# Reading a minibinder's interface with PTS transporter subunit EIIA

The surface we are looking at belongs to PTS transporter subunit EIIA from Parvularcula. It runs across helices, loops and a short stretch of strand, with hydrophobic side chains bordered by arginines. A 67-residue minibinder covered it with two helices.

Target sequence: MTKSLRGLIEPSRVLLDVPATCKRSVLERLADRAADSFGLPANEVHEKLQERERLGSTGVGSGIAIPHARVQVDHLQGLVMRLRQPVDFEAIDGKPVDIVFLLLAPEADNASHLKALSRVARTFRMPGVVQALRGAGDAEAAYAALVAESDQAAA

Starting binder: DEDDDEEDEEIIERLLALVKDASEDVYWRAAIELLRLLMFRDDGGSEDAVDAIIAAIREIIEESRSQ

Backbone model:
């Protein structure tokens, strides 16, 4: 069974040292990058992310946010940002966010969307994964930490 | 690893049944709570953990419907 984010993200969608000063600018940078990566209108992605955030912050705790929305994509798409400095994201634990995982889902696939959220949660719970992402020197090292499976990581 | 995968699949199936007729707003609230509970759950109580996650999500759904 897949415990990693392989297939949900690609190395080109792992971005490090992203400058952002506030929650709004984080969402803007996510939308801009999603537009480039997935051929989507940036303003529509931004509006969808803002609509989602108004229902409650996606800052889930421990410096991690997982913004998500339904957009015109053929399948689930993920994108990862490590922020240059932590940003107030109104997270439930009051801590600022430095790791952002964007999840974009097709309109009509709740089961796949929930499975992807489960995979993200399990990945960020794995010992050392968040620390490796925070300490990674380049996008390839960060990607490797995010897609490692338990047995592969042990080898 | 099979125990964690079975728990996730069970939680997802039960959640989909709970939100089957729910509004988009209710679905997204349930999804983020699923994420939060899975990220911060105790690894030691698999059966009780699944039931606790589903109960918490059910309360969110019921609160949203009581407006």
């Amino acid at each position: 069974m897949t415990k990693s984010l392989r297939g949900l993200i690609e190395p080109s969608r792992v971005l490090l040292d992203v400058p952002a000063t506030c929650k709004r600018s984080v969402l803007e940078r996510l939308a801009d990058r999603a537009a480039d990566s997935f051929g989507l209108p940036a303003n529509e992605v931004h509006e969808k992310l803002q609509e989602r955030e108004r229902l409650g912050s996606t800052g889930v705790g421990s410096g991690i946010a997982i913004p998500h929305a339904r957009v015109q994509v053929d399948h689930l798409q993920g994108l990862v940002m490590r922020l240059r400095q932590p940003v107030d994201f109104e997270a439930i634990d009051g801590k600022p966010v430095d790791i952002v995982f964007l999840l974009l889902a097709p309109e009509a696939d709740n089961a796949s969307h929930l499975k992807a959220l489960s995979r993200v949660a399990r990945t960020f719970r794995m010992p050392g994964v968040v620390q490796a992402l925070r300490g990674a020197g380049d996008a390839e090292a960060a990607y490797a930490a995010l897609v490692a499976e338990s047995d592969q990581a042990a080898a | 690893d099979e125990d964690d995968d079975e728990e996730d699949e069970e939680i997802i199936e039960r959640l989909l049944a709970l939100v089957k007729d729910a509004s988009e707003d209710v679905y997204w609230r349930a999804a983020i709570e699923l994420l939060r509970l899975l990220m911060f759950r105790d690894d030691g109580g698999s059966e009780d953990a699944v039931d606790a996650i589903i109960a918490a999500i059910r309360e969110i759904i019921e609160e949203s419907r009581s407006q």

Every structure and binding effect here came from computation, and none from measurement. A script chose the swaps, applying each set to the best design so far.

## I12V, A31R, L35F and R36W

Predicted binding after I12V, A31R, L35F and R36W fell sharply, and the starting design stayed. The variant could not be placed reliably. Binder Ala31 had grazed target Leu114 and Leu117, while binder Leu35 had nestled among target Val60, Ile66, Leu117 and Ala121. Larger side chains may have crowded that space, though no swap was isolated.

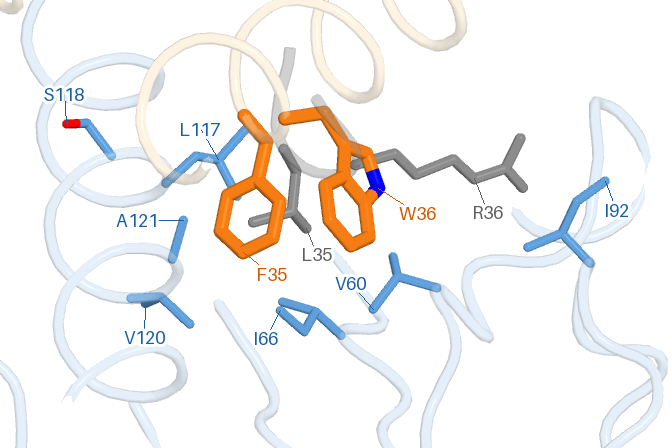
L35F and R36W laid onto the earlier pose near target Val60, Ile66 and Ile92, with old side chains gray, new ones orange and target residues blue. Throughout, dashed lines are the polar contacts of just the one model drawn; the description keeps to bonds found in a majority of the models.

## L38V and F40S

The L38V and F40S design's modelled grip was about the same as before, so it was set aside. Binder Val38 kept a backbone hydrogen bond to target Arg125, while Ser40 gave up the phenylalanine's contact with the target's Val60 loop. New packing by binder Met39 against target Phe124 and Arg125 may have compensated.

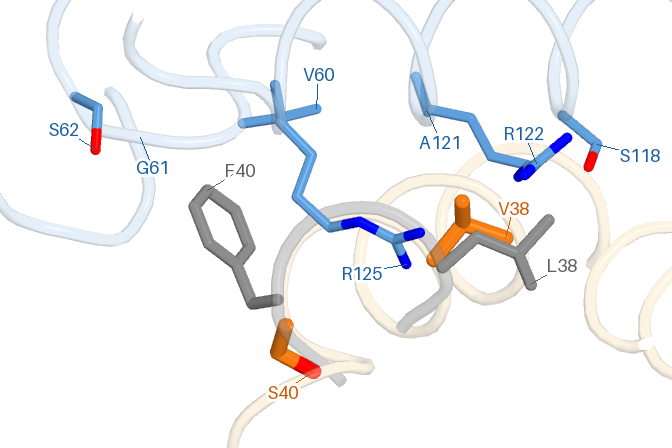
L38V and F40S with target Val60, Gly61, Ser62, Ala121 and Arg125.

## W28Q and M39A

The W28Q and M39A design was dropped, predicted to bind worse. Binder Trp28 had spread across target Arg52, Leu55, His68, Ala69, Arg70 and His113, and binder Met39 had reached target Val60, Ile64 and Ala121. Both swaps removed hydrophobic surface, a plausible cost, but the new pose was uncertain.

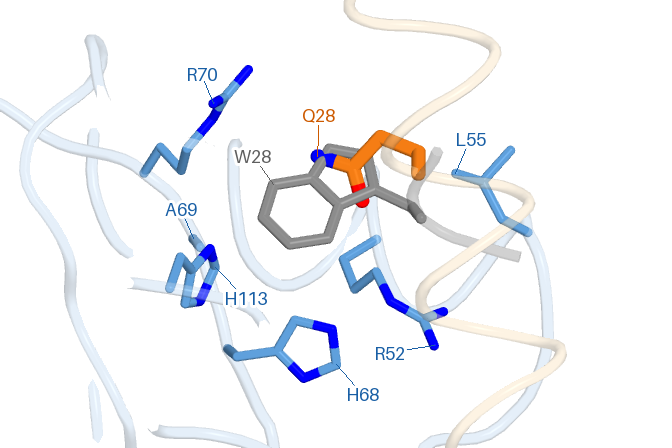
W28Q with target Arg52, Leu55, His68, Arg70 and His113.

## M39A

Computed binding after M39A alone was greatly reduced, and the swap was discarded. No dependable pose emerged. Alanine presumably could not fill the space methionine had occupied between target Val60, Ile64 and Ala121. The contacts did not explain why this fared worse than the double swap.

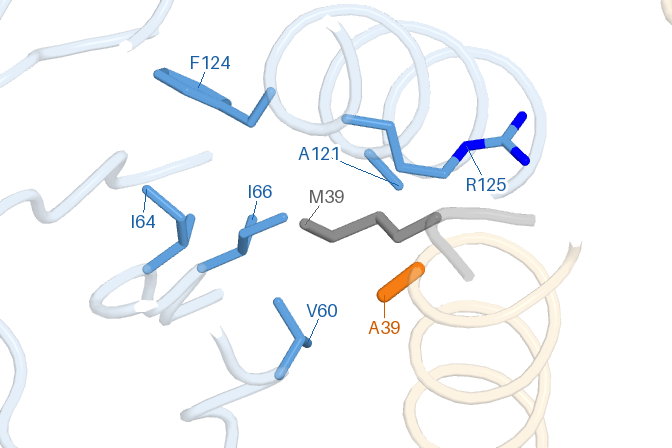
M39A with target Val60, Ile64, Ile66 and Ala121.

## L34F

The L34F design's predicted grip was tighter, making it the best design so far. Binder Leu34 had rested against target Leu114, and phenylalanine extended that contact to Leu117 and Ser118. The broader ring probably covered this target helix more fully, outweighing a lost salt bridge between binder Asp5 and target Arg122.

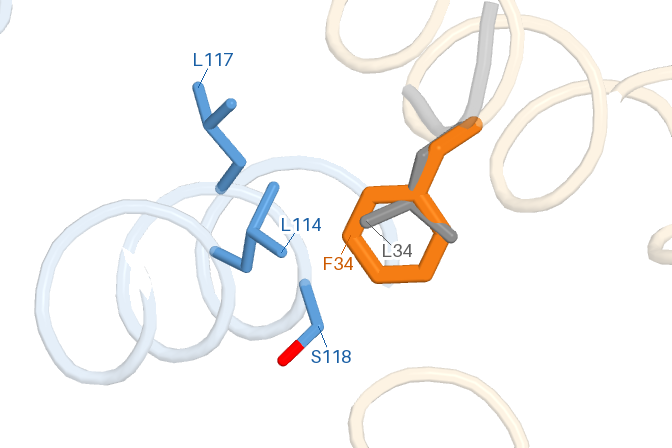
L34F with target Leu114, Leu117 and Ser118.

## D3Q, E7I, D8N and F34Q

The design with D3Q, E7I, D8N and F34Q was one to drop, expected to bind far worse. Its placement was unresolved. Binder Glu7 and Asp8 had formed salt bridges with target Arg122, and both lost their charge just as the ring at binder position 34 became a polar amide. Either loss could have mattered.

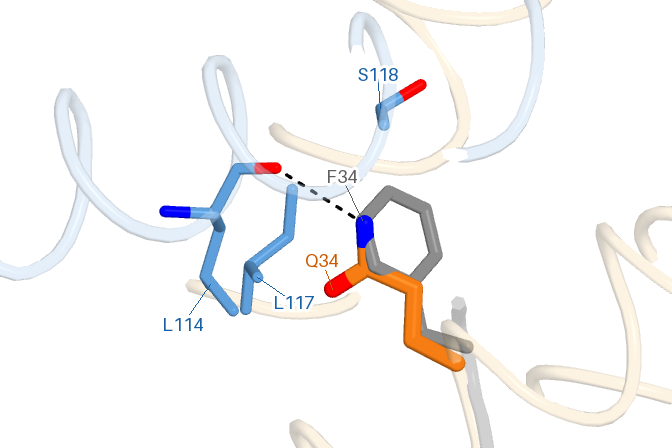
F34Q with target Leu114, Leu117 and Ser118.

## D5E

Predicted binding after D5E was essentially unchanged, and the swap was not kept. Binder Asp5 had touched target Met1, whereas glutamate found no lasting partner. Binder Asp4 also lost its salt bridge to target Arg122, suggesting that these peripheral contacts counted for little here.

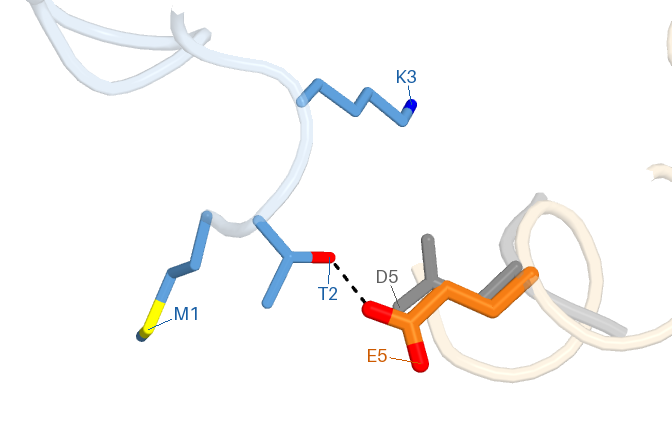
D5E with target Met1, Thr2 and Lys3.

## L16A

The L16A design's computed grip was looser, so leucine stayed. From the binder's first helix, Leu16 had pressed against target Asn110, Ala111 and Leu114. Alanine only brushed the latter two, and binder Ile32 and Leu35 lost some packing too. Perhaps the leucine helped seat both helices.

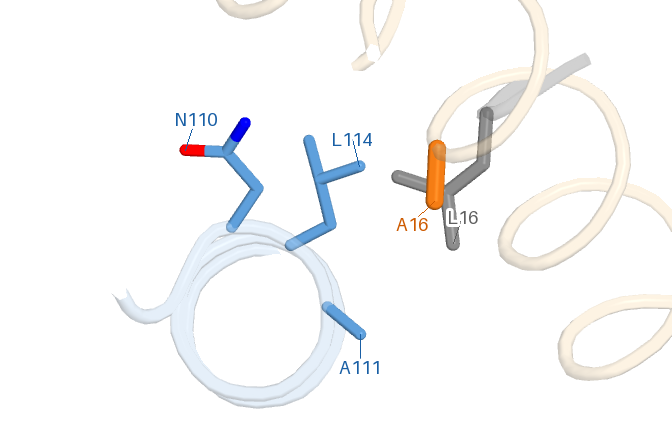
L16A with target Asn110, Ala111 and Leu114.

## L16P and D25N

The L16P and D25N design was rejected, predicted to bind much worse. Binder Pro16 retained only target Leu114, and binder Tyr27 lost its contact with that same residue. Binder Asn25 still met target Leu55, as aspartate had. Proline's tendency to disrupt helices made it the likelier culprit, although the lost charge could have contributed.

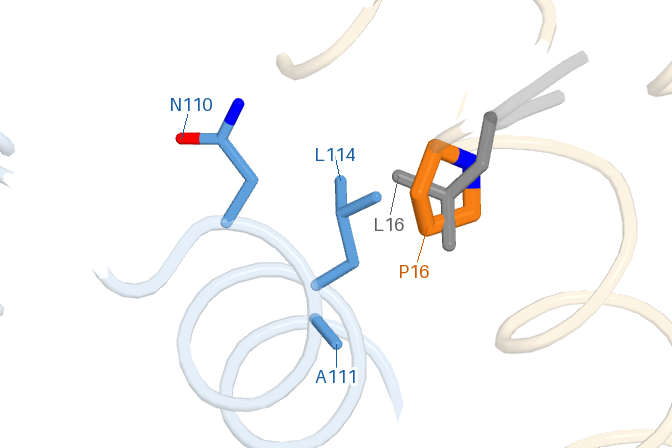
L16P with target Asn110, Ala111 and Leu114.

## L15Y, Y27E, I32M and M39I

Modelled binding after L15Y, Y27E, I32M and M39I dropped steeply, and none was retained. With no trustworthy pose, we have only the old contacts to go on. Binder Tyr27 had hydrogen-bonded to target His113 and leaned on Leu114, so glutamate may have brought charge against a hydrophobic surface. Branched isoleucine may also have lacked the reach of binder Met39.

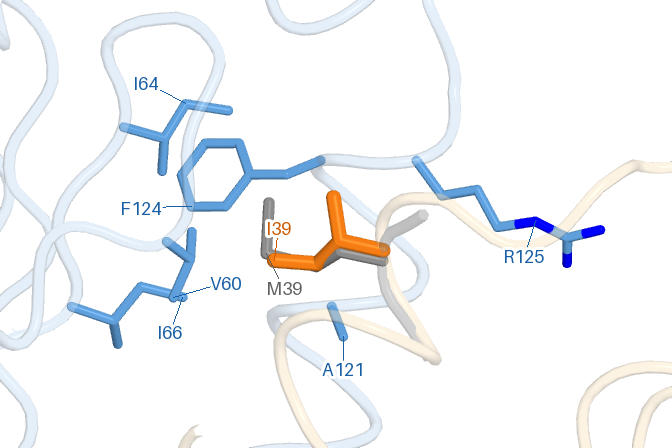
M39I with target Val60, Ile64, Ile66 and Ala121.

## E7K, L16Y, D25N and R41Y

With E7K, L16Y, D25N and R41Y, the predicted grip was far looser, leaving L34F as the best design so far. Binder Lys7 lost the glutamate's salt bridge to target Arg122. Binder Tyr16 kept target Asn110 but let go of Ala111 and Leu114, hinting at a poor fit for the ring. The blame could not be assigned to one swap.

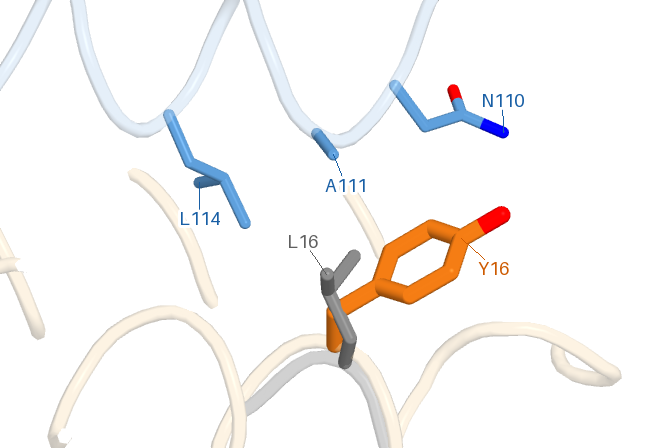
L16Y with target Asn110, Ala111 and Leu114.

## D8R

The D8R design brought no real gain or loss in predicted binding and was left behind. Binder Asp8's salt bridge with target Arg122 gave way to two positive side chains in contact. Binder Asp5 picked up a bridge to that target arginine, however, so neighbouring acids may have covered for one another.

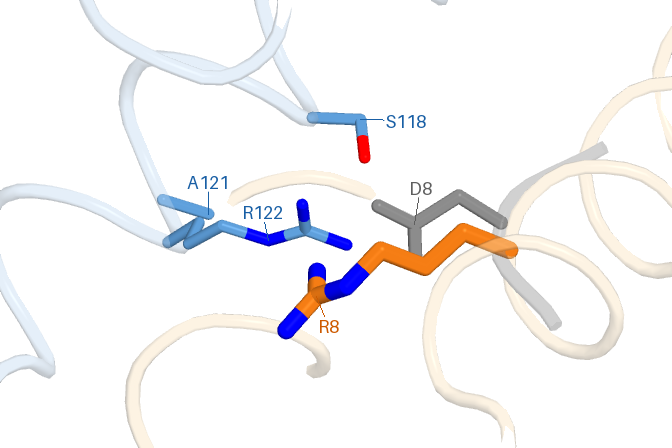
D8R with target Ser118, Ala121 and Arg122.

## I32Q, R36I, F40N and R41N

Computed binding after I32Q, R36I, F40N and R41N stayed about level, and the swaps were not adopted. Binder Gln32 traded packing for hydrogen bonds to target Arg52 and the Ser57 backbone, and binder Asn40 bonded to the target's Val60 backbone. Binder Ile36 met target Ile92, while R41N removed a positive charge near target Arg122 and Arg125. Gains and losses apparently balanced.

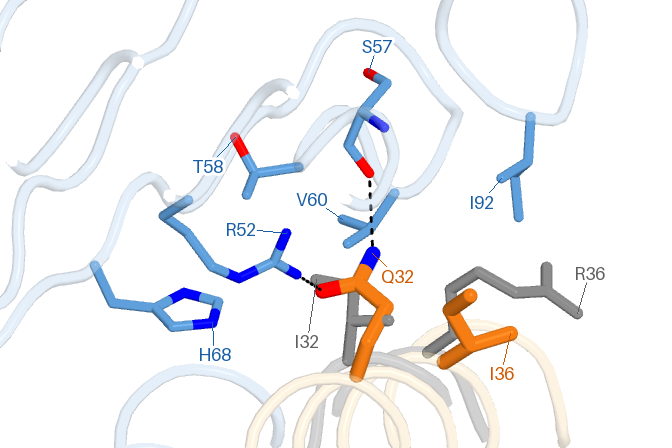
I32Q and R36I with target Arg52, Ser57, Val60 and Ile92.

## D5R, D8P, R36V and L38T

With D5R, D8P, R36V and L38T, the expected grip was much looser, and the design was discarded. No clear binding arrangement emerged. Proline removed binder Asp8's charge and may have distorted the first helix, while threonine put a polar group where binder Leu38 had met target Ser118 and Ala121. Both were plausible causes.

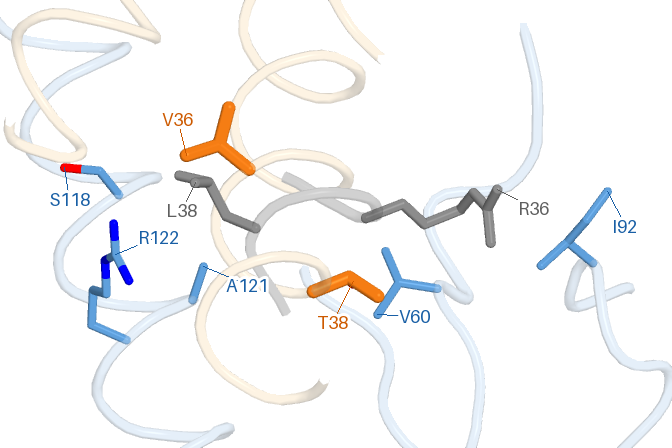
L38T and R36V laid onto the earlier pose, with target Val60, Ile92, Ser118 and Ala121.

## I32Y and D42Q

The I32Y and D42Q design offered neither gain nor loss in modelled binding, so it went no further. Binder Tyr32 lay against target Thr58 and Val60 just as isoleucine had, suggesting room to spare. Binder position 42 only skimmed target Arg125 with either side chain.

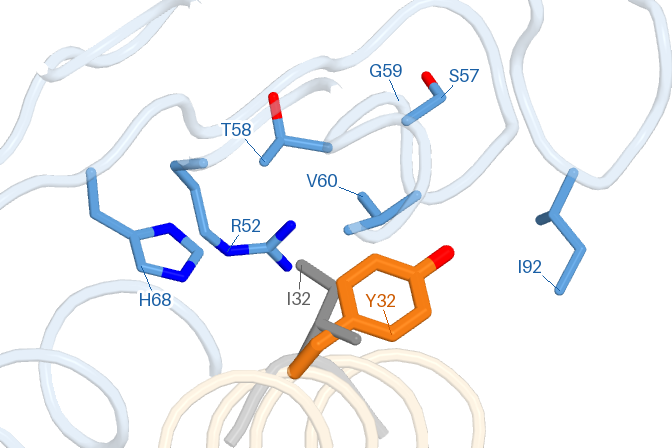
I32Y with target Arg52, Thr58, Val60 and His68.

## D1S and I32L

Predicted binding after D1S and I32L improved, and both joined L34F in the best design so far. Binder Ser1 removed a negative charge near target Asp151. Binder Leu32 exchanged packing on target Thr58 and Val60 for light contact extending to Arg52, Ser57 and His68. Less repulsion or leucine's greater preference for helices could have helped, but the two were not separated.

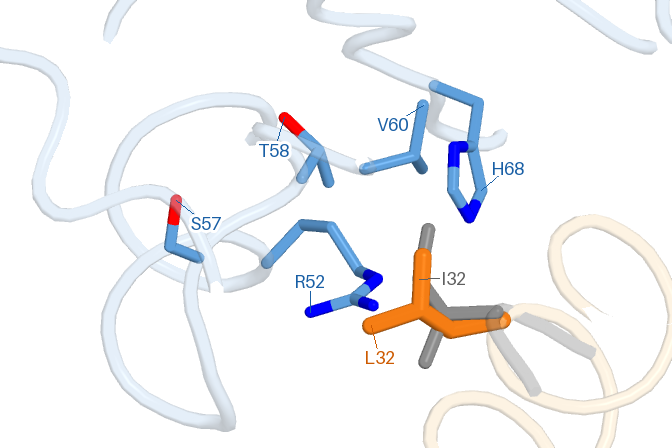
I32L with target Arg52, Ser57, Thr58, Val60 and His68.

## L16A on the D1S, I32L and L34F background

This time the L16A design's computed grip was far looser, and leucine again stayed. Binder Ala16 held target Ala111 but lost Asn110 and Leu114. The same lone swap had now hurt on two backgrounds, supporting a need for leucine's reach, though the contacts did not clearly explain the larger penalty.

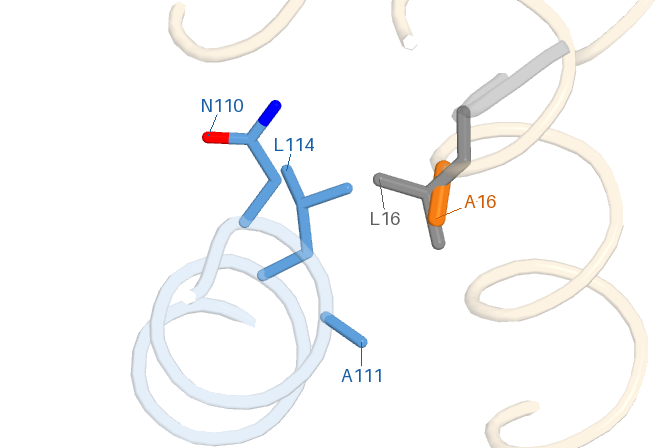
L16A with target Asn110, Ala111 and Leu114.

## D4E, D5E, W28M and D43G

The design with D4E, D5E, W28M and D43G was a keeper, predicted to bind better. The salt bridge from binder position 4 moved from target Arg122 to Arg125, replacing the one lost with binder Asp43. Binder Glu5 gained a bridge to target Lys3. Binder Met28 covered less than tryptophan but kept target Arg52, Arg70 and His113. The longer acids may have reached their partners more easily, yet D5E alone had earlier made no difference, and no single swap could take the credit.

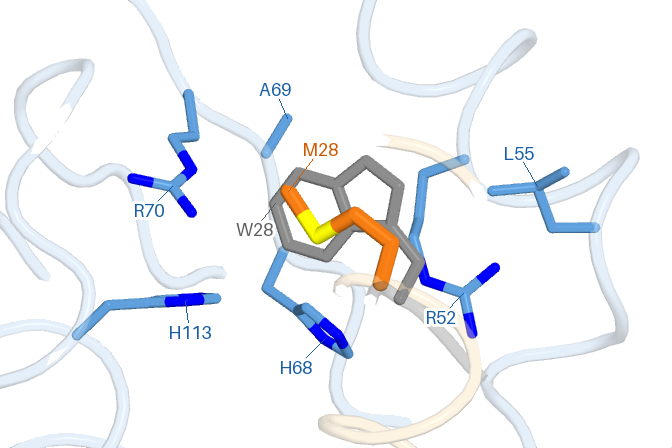
W28M with target Arg52, Leu55, His68, Arg70 and His113.

## What this target wants from a binder

The best design overall carried D1S, D4E, D5E, W28M, I32L, L34F and D43G. It was predicted to bind far better than the start, with a confidently modelled interface.

Final binder: SEDEEEEDEEIIERLLALVKDASEDVYMRAALEFLRLLMFRDGGGSEDAVDAIIAAIREIIEESRSQ

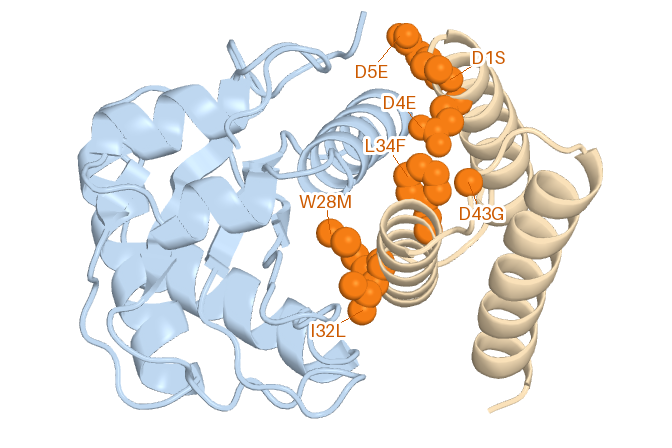
The whole final complex, with the target pale blue, the binder pale orange and side chains that differ from the start as orange spheres.

The predictions favored a hydrophobic core with enough reach. The clearest evidence came from single swaps in the binder: leucine at 16 against target Ala111 and Leu114, phenylalanine at 34 across target Leu114, Leu117 and Ser118, and methionine at 39 beside target Val60 and Ile64. Binder Ile12, Leu15, Tyr27 and Leu35 also lined this core, but were changed only in groups.

Elsewhere the predictions allowed more freedom. Binder position 28 accepted methionine, position 32 took aliphatic, aromatic or polar side chains, and position 40 could do without its ring, each alongside other swaps. Acids on the first helix suited target Lys3, Arg122 and Arg125, although individual salt bridges appeared replaceable.

The predictions argued against trimming binder positions 16 or 39 to alanine. Less certainly, they also disfavored proline in the first helix, extra bulk at 31 and 35, and replacing the rings at 27 and 34 with charged or polar side chains.